Biochemist: The target is caspase recruitment domain-containing protein 19, possibly just one domain of it, and the binder is a nanobody.

The target sequence is MTDLDDYHEQLQKDAHFLCSDQRMDTELVDRLVLQLNRIYPQILSDKEAHRFRNQSVPTKVRLAELLKHLNEKGEESCHEFYRGLHIHAEDIYYSLPSRVRQRGENT

The starting nanobody is DVQLVESGGGLVQPGGSLRLSCAASESIEFIFFVAWYRQGPGEQRELVAVIFLNGQKYYADSVKGRFTISRDNAKNMVYLLMSNLRPEDTAVYYCNRFFSGPWGQGTQVTVSS

Structure prediction before any mutation:
């Protein structure tokens, strides 16, 4: 539907929503970090996964830093984040600004 | 695109104080968060403090209780008040926003006797 570079753009559009949405709670963020750590090839190394699961850091800060990190890693990392979000939180996934706008444009 | 410019660094003795400023080229009223980072000699850039749009704040453990982040939307400014400074706080300090573009030049803070 979109070209290969769109996931960076989508994350830029969605980042505020993701970091403000109360459904992006500690359990979900932990699942997403583990998903990104467990796939092959790894998107997050073991050290990175440990960093983003540090419970002494508030979840909102961990999520914001995770999204910034994925954006800096590149398009594939952003894509895999969206795959994980789609798997683990379908309701959030379809609520994203990038998905609502795409759906409206394609109707 | 909002540009952020750091200022207020300098040389200060241990135990001293400085206030860093982060000036925005446009209104910061709707910026999701602004954060201060620092990078010491030979070190990776690390997160120091965050102020969110809703006023919530976060501090790294190494600076908690000594640093205070604040914002003034009327002046398009974010501040970092650094108190009880230590030699290990010596670094170039940067402010940046969520998904902002390239890093600025930063402002040097040197804590030494």
């Amino acid at each position: 539907m979109t070209d290969l570079d769109d996931y960076h753009e989508q994350l830029q559009k969605d980042a505020h929503f993701l970091c403000s949405d109360q459904r992006m709670d500690t359990e979900l963020v932990d699942r997403l970090v583990l998903q990104l750590n467990r796939i092959y090839p790894q998107i997050l190394s073991d050290k990175e996964a440990h960093r983003f699961r540090n419970q002494s850091v508030p979840t909102k800060v961990r999520l914001a830093e995770l999204l910034k990190h994925l954006n800096e890693k590149g398009e594939e990392s952003c894509h895999e984040f969206y795959r994980g979000l789609h798997i683990h939180a379908e309701d959030i996934y379809y609520s994203l600004p990038s998905r609502v706008r795409q759906r409206g444009e394609n109707t | 695109d909002v540009q952020l410019v750091e200022s207020g660094g300098g040389l200060v003795q241990p135990g001293g104080s400085l206030r860093l400023s982060c000036a925005a080229s446009e209104s910061i009223e709707f910026i999701f968060f602004v954060a201060w980072y620092r990078q010491g000699p030979g070190e990776q850039r690390e997160l120091v403090a965050v102020i969110f749009l809703n006023g919530q704040k976060y501090y790294a453990d190494s600076v908690k209780g000594r640093f205070t982040i604040s914002r003034d939307n009327a002046k398009n400014m974010v501040y970092l008040l650094m108190s009880n400074l230590r030699p290990e706080d010596t670094a170039v300090y940067y402010c940046n926003r969520f998904f902002s573009g390239p890093w600025g030049q930063g402002t040097q803070v040197t804590v030494s006797s």

Where is the site?

Structural biologist: It is mostly helical, spanning target residues Leu11 to Cys19 and Lys60 to Asn71, with loop residues at the edges. The nanobody meets it with all three CDR loops, while its framework residues Tyr37 and Leu47 contact target Glu65. Numbering is sequential along each chain, with no antibody scheme. All structures and changes in binding here are computed, not measured.

Biochemist: Does N54D/F98W/S100P improve predicted binding, or is it a liability?

Structural biologist: It improves it, and becomes the best design so far. In CDR2, Asp54 forms a salt bridge to target Lys60, which asparagine only grazed, although binder Gln56 loses its hydrogen bond there. In CDR3, Trp98 keeps phenylalanine's contacts with target Ala15, Ala64 and Leu67, adds Cys19, and hydrogen-bonds to Lys68 and the Ala64 backbone. Pro100 gains contact with target Gln12. Any of these substitutions could contribute.

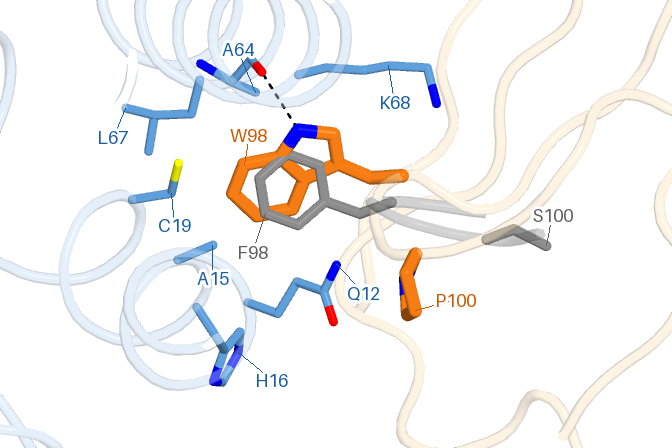
F98W and S100P near target Gln12, Ala15, Ala64 and Lys68, with old side chains gray, new ones orange and target residues blue. Throughout, dashed lines are the polar contacts of just the one model drawn; the text counts only contacts that most of the models share.

Biochemist: Would F32L/W98F/P100S help or hurt the interaction?

Structural biologist: It is predicted to hurt. In CDR1, Leu32 still meets target His16 and Cys19 but misses Lys60. Phe98 loses tryptophan's hydrogen bonds, and Ser100 gives up target Gln12. Phenylalanine lacks the indole NH donor, which may be part of the cost.

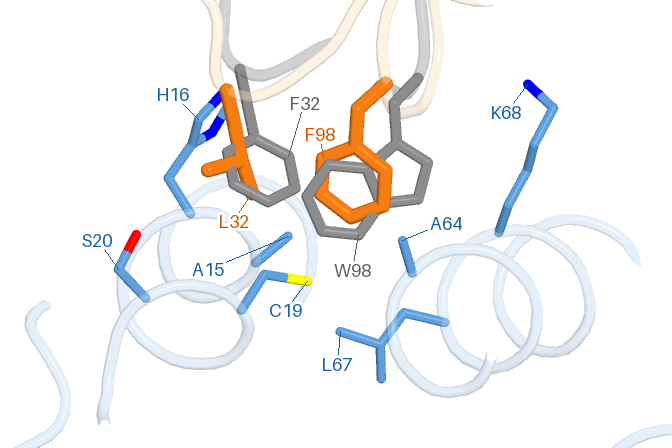
W98F and F32L beside target His16, Cys19, Ala64 and Lys68.

Biochemist: Is N96V expected to increase affinity?

Structural biologist: No, a decrease is expected. Asn96 in CDR3 hydrogen-bonds to target Lys68, which valine's hydrocarbon side chain cannot do. The bond from the binder's Trp98 backbone to that lysine goes too, suggesting that asparagine helps organize this polar spot.

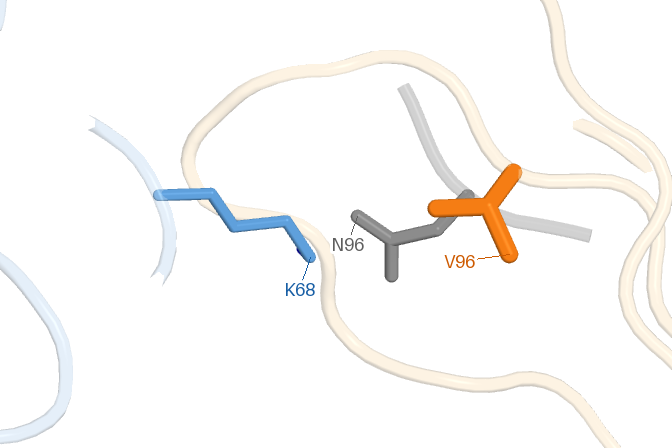
N96V beside target Lys68.

Biochemist: Is F32I/F33V/Y58W a gain-of-affinity change?

Structural biologist: No, predicted affinity falls sharply, and the model cannot place the nanobody reliably. In CDR1, Phe32 lay against target His16, Cys19 and Lys60, and Phe33 against Ala64. Tyr58 in CDR2 covered target Val57, Pro58 and Val61. Shrinking two rings and enlarging another may spoil the fit, but I cannot assign blame.

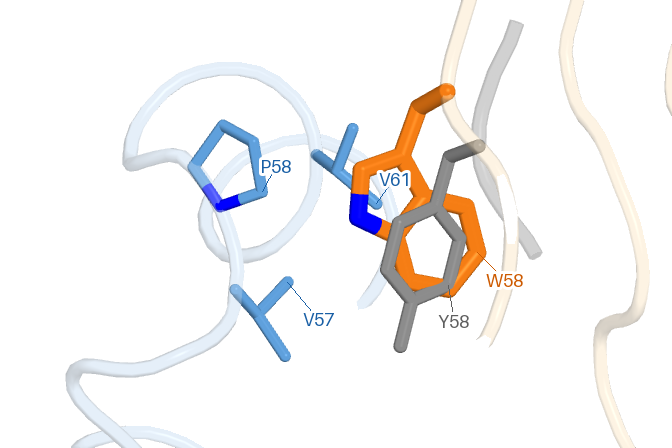
Y58W beside target Val57, Pro58 and Val61.

Biochemist: Is the F32L/D54L/F99Y variant predicted to strengthen or weaken binding?

Structural biologist: To weaken it greatly, leaving no trustworthy binding arrangement. It removes the Phe32 ring and the charge that paired Asp54 with target Lys60. It also adds a hydroxyl to Phe99 in CDR3, which lay against a patch including target Leu11, Ala15 and Leu67. Their separate effects are unresolved.

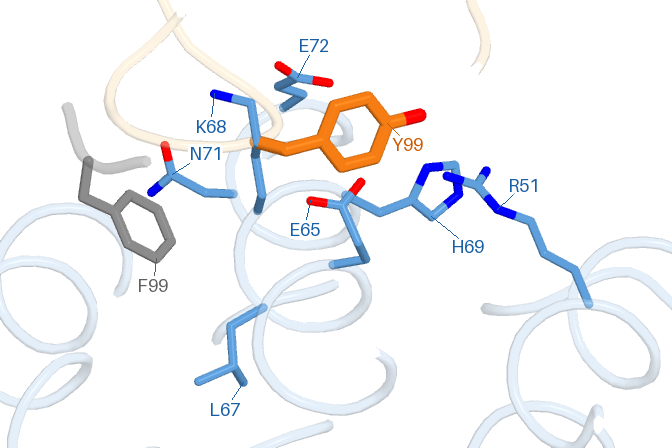
F99Y, with the variant laid onto the earlier design's pose, near target Leu67, Lys68 and Asn71.

Biochemist: Could you say whether D54E/F99I is favourable for binding?

Structural biologist: It is predicted to be favourable, and is now the best design so far. The longer Glu54 trades the salt bridge with target Lys60 for a hydrogen bond to His16. Ile99 abandons phenylalanine's broad patch and only brushes target Lys68. The contacts don't readily explain the gain, and neither substitution is isolated.

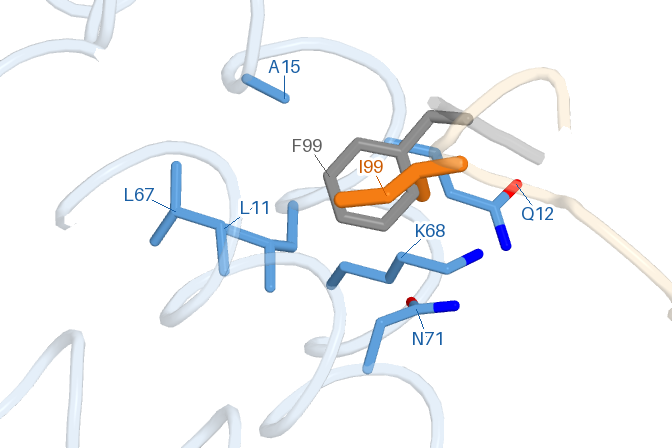
F99I near target Leu11, Ala15, Leu67 and Lys68.

Biochemist: Does F52N improve binding, or is it a liability?

Structural biologist: It's a severe predicted liability, with no dependable placement on the target. Phe52 in CDR2 rested on target Lys60 and Val61. Valine and the hydrocarbon stem of lysine suit a nonpolar ring, which a small polar amide probably cannot replace.

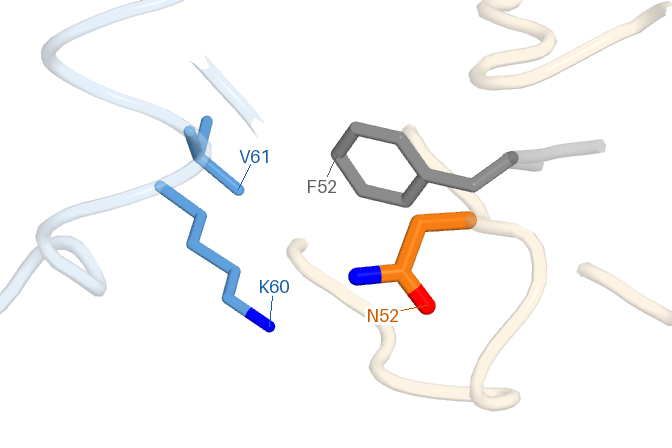
F52N beside target Lys60 and Val61.

Biochemist: Would L53H/Y58I/N96D help or hurt?

Structural biologist: It would hurt badly in the prediction, and the complex becomes uncertain. Leu53 in CDR2 only skimmed target His16, but Tyr58 covered Val57, Pro58 and Val61, and Asn96 bonded to Lys68. Aspartate could in principle pair with that lysine, yet any such benefit fails to rescue this combination.

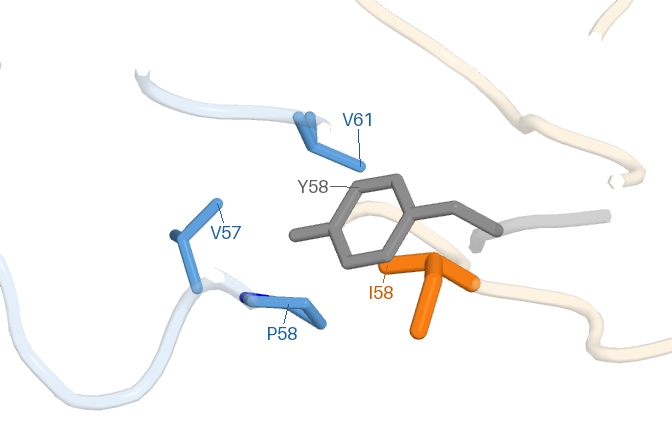
Y58I beside target Val57, Pro58 and Val61.

Biochemist: Is Q56E expected to increase affinity?

Structural biologist: No, essentially no change is expected, so it isn't kept. In CDR2, glutamine's hydrogen bond to target Lys60 becomes a salt bridge with some packing. The attraction may be offset by the cost of taking water away from the charges.

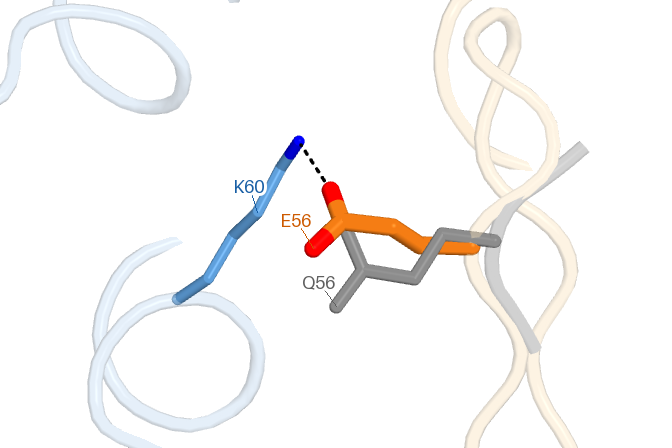
Q56E beside target Lys60.

Biochemist: Is F32W/F52Y a gain-of-affinity change?

Structural biologist: No, it reduces predicted affinity. Trp32 adds target Ala15 to His16 and Cys19, but Tyr52 keeps only Lys60 and loses Val61. Binder Tyr37 also stops packing against target Glu65, and binder Asn96 loses its bond to Lys68. The larger side chains may shift the whole fit.

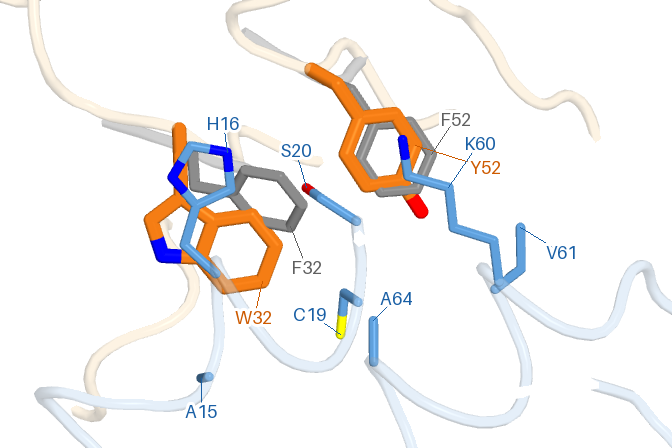
F32W and F52Y near target Ala15, His16, Cys19, Lys60 and Val61.

Biochemist: Is F32L alone predicted to strengthen or weaken binding?

Structural biologist: To weaken it greatly. Leucine keeps target His16 and Cys19 and even adds Ala15, so the list of contacts doesn't explain the loss. Perhaps a flat ring fits this helix surface better than a branched chain.

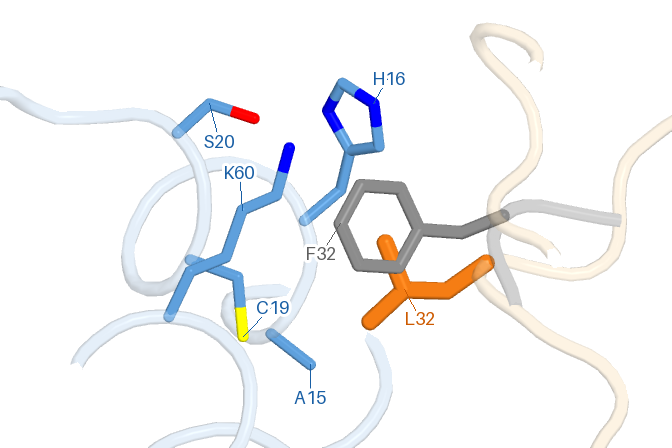
F32L beside target Ala15, His16 and Cys19.

Biochemist: Is P100K/G101I favourable?

Structural biologist: No, it is computed to be unfavourable. Proline sat against target Gln12, whereas lysine only grazes His8, Gln12 and Asn71. Position 101 makes no lasting contact either way. Binder Asn96 and Trp98 both lose their bonds to target Lys68, so replacing rigid proline and flexible glycine may reshape CDR3.

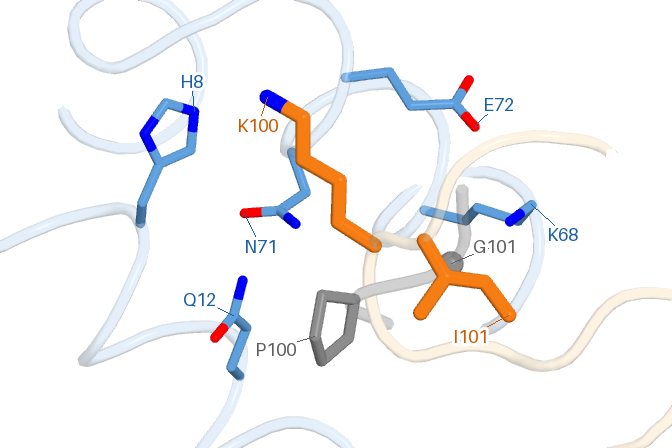
P100K and G101I near target His8, Gln12, Lys68 and Asn71.

Biochemist: Does I99T improve binding, or is it a liability?

Structural biologist: It improves predicted binding and becomes the best design so far. Isoleucine hardly reached target Lys68, and threonine hardly reaches Gln12, so direct contact explains little. A smaller, more polar residue may suit a position that is now scarcely part of the interface.

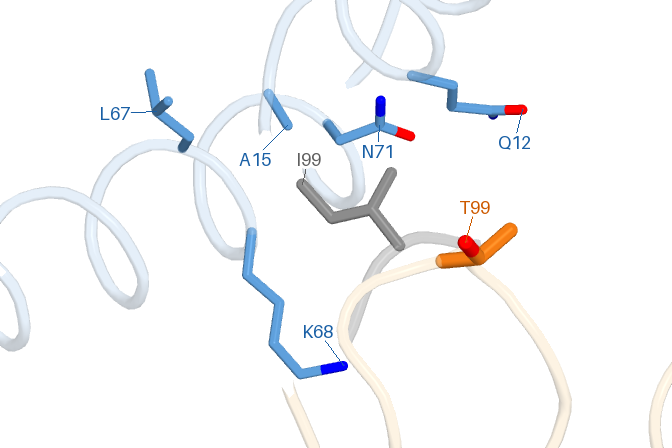
I99T near target Gln12 and Lys68.

Biochemist: Would W98V help or hurt?

Structural biologist: The prediction is that it hurts badly. By now Trp98 covers target Leu11, Gln12, Ala15, Leu67, Lys68 and Asn71, the patch Phe99 once held, and hydrogen-bonds to the Ala64 backbone. Valine reaches only Ala64. Binder Trp103 picks up target Lys68, while binder Tyr58 loses Val57. The indole appears to be an anchor, supplying both bulk and a donor.

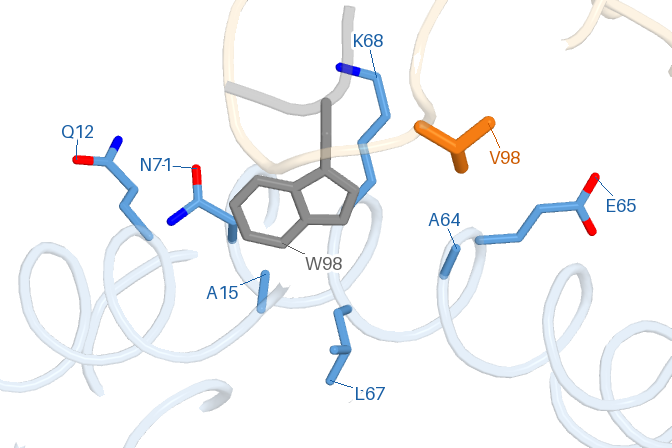
W98V among target Gln12, Ala15, Ala64, Leu67, Lys68 and Asn71.

Biochemist: Is F32L/Q56D expected to increase affinity?

Structural biologist: No, a decrease is expected. Leu32 keeps target His16 and Cys19 but loses Ala15, while Asp56 forms a salt bridge to Lys60 where glutamine simply packed. Binder Phe33 gains target Lys68, and binder Trp98 loses Asn71. Given its earlier result, I suspect the leucine.

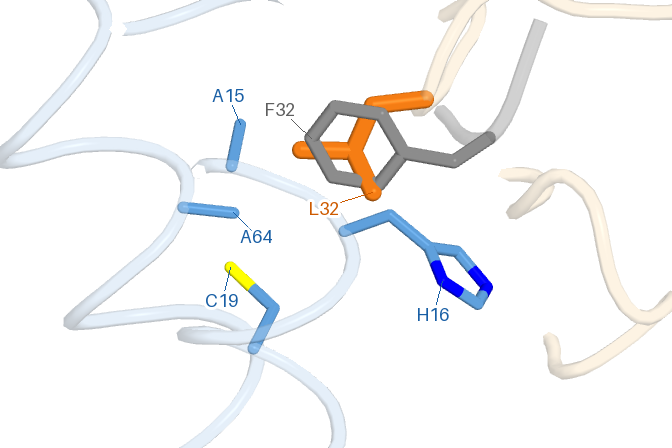
F32L near target Ala15, His16, Cys19 and Ala64.

Biochemist: Is F32L by itself a gain-of-affinity substitution in the design with Thr99?

Structural biologist: No, predicted affinity drops steeply. Phenylalanine covered target Ala15, His16 and Cys19, and leucine retains only Cys19. Leucine's contacts vary between variants, yet it fares poorly throughout, which suggests that hydrophobicity alone is not enough here.

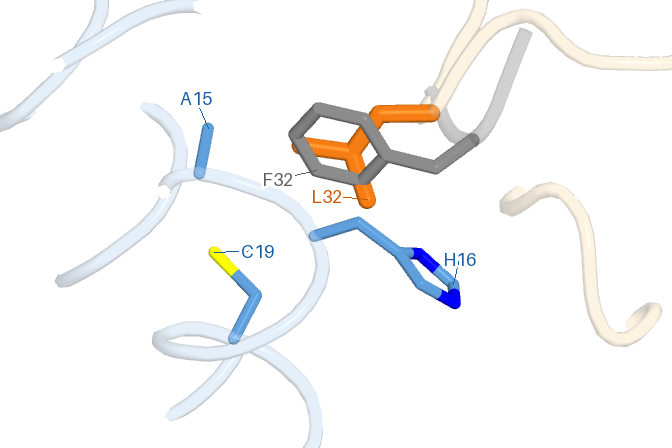
F32L in the Thr99 design, beside target Ala15, His16 and Cys19.

Biochemist: Is Q56D alone predicted to strengthen or weaken binding?

Structural biologist: Neither; predicted binding stays about the same, and Gln56 is retained. Packing against target Lys60 gives way to a salt bridge, with no clear benefit, as with glutamate. That supports leucine as the source of the loss in F32L/Q56D.

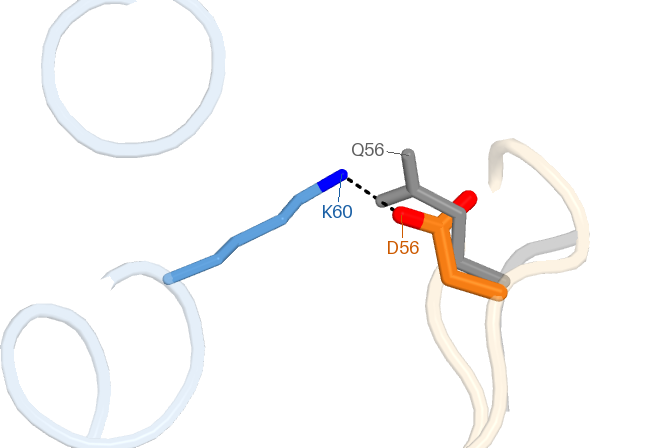
Q56D beside target Lys60.

Biochemist: Could you say whether E54D/K57I is favourable?

Structural biologist: It is predicted to be neutral, and isn't carried forward. Asp54 gives up glutamate's packing and hydrogen bond with target His16 and regains the Lys60 salt bridge. Binder position 57, in CDR2, stays clear of the target either way. The two acids may offer comparable interactions, though K57I could mask a difference.

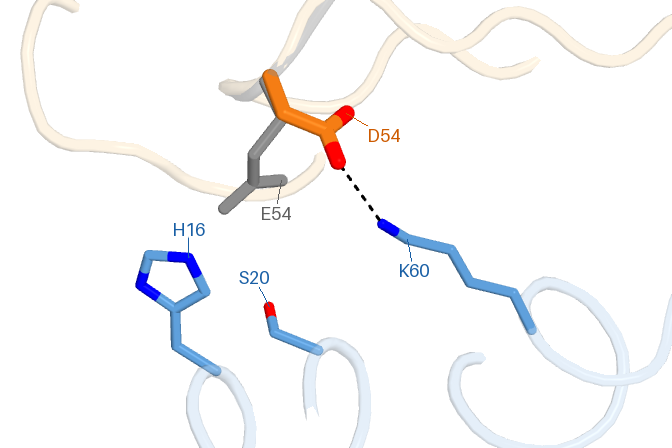
E54D near target His16, Ser20 and Lys60.

Biochemist: Which design is best overall?

Structural biologist: The one carrying N54E/F98W/F99T/S100P. It is predicted to bind far better than the start, with moderate confidence in the modelled interface.

Its sequence is DVQLVESGGGLVQPGGSLRLSCAASESIEFIFFVAWYRQGPGEQRELVAVIFLEGQKYYADSVKGRFTISRDNAKNMVYLLMSNLRPEDTAVYYCNRWTPGPWGQGTQVTVSS

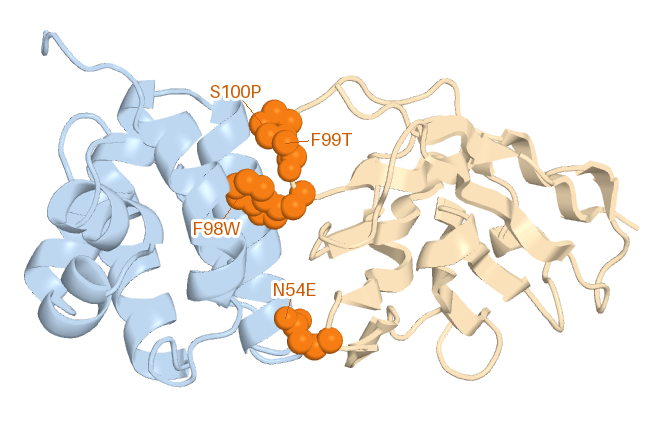
The whole final complex, with the target pale blue, the binder pale orange and side chains that differ from the start as orange spheres.

Biochemist: What does this target want from a binder?

Structural biologist: The predictions favor aromatic side chains at the binder's main contacts: Trp98 across the patch around target Ala15 and Leu67, Phe32 against Ala15, His16 and Cys19, and Phe52 on Lys60 and Val61. Binder Phe33 and Tyr58 also pack against the target, but were changed only in combinations, so their importance is less certain.

Around these, the predictions favor Asn96 bonding to target Lys68, threonine over isoleucine at binder position 99, and keeping Pro100 with Gly101. An acid at binder position 54 can reach target His16 or Lys60, while a salt bridge from position 56 brings no clear gain. The changes to avoid are leucine at 32, asparagine at 52, and valine at 96 or 98, and enlarging the rings at 32 and 52 together is also disfavored.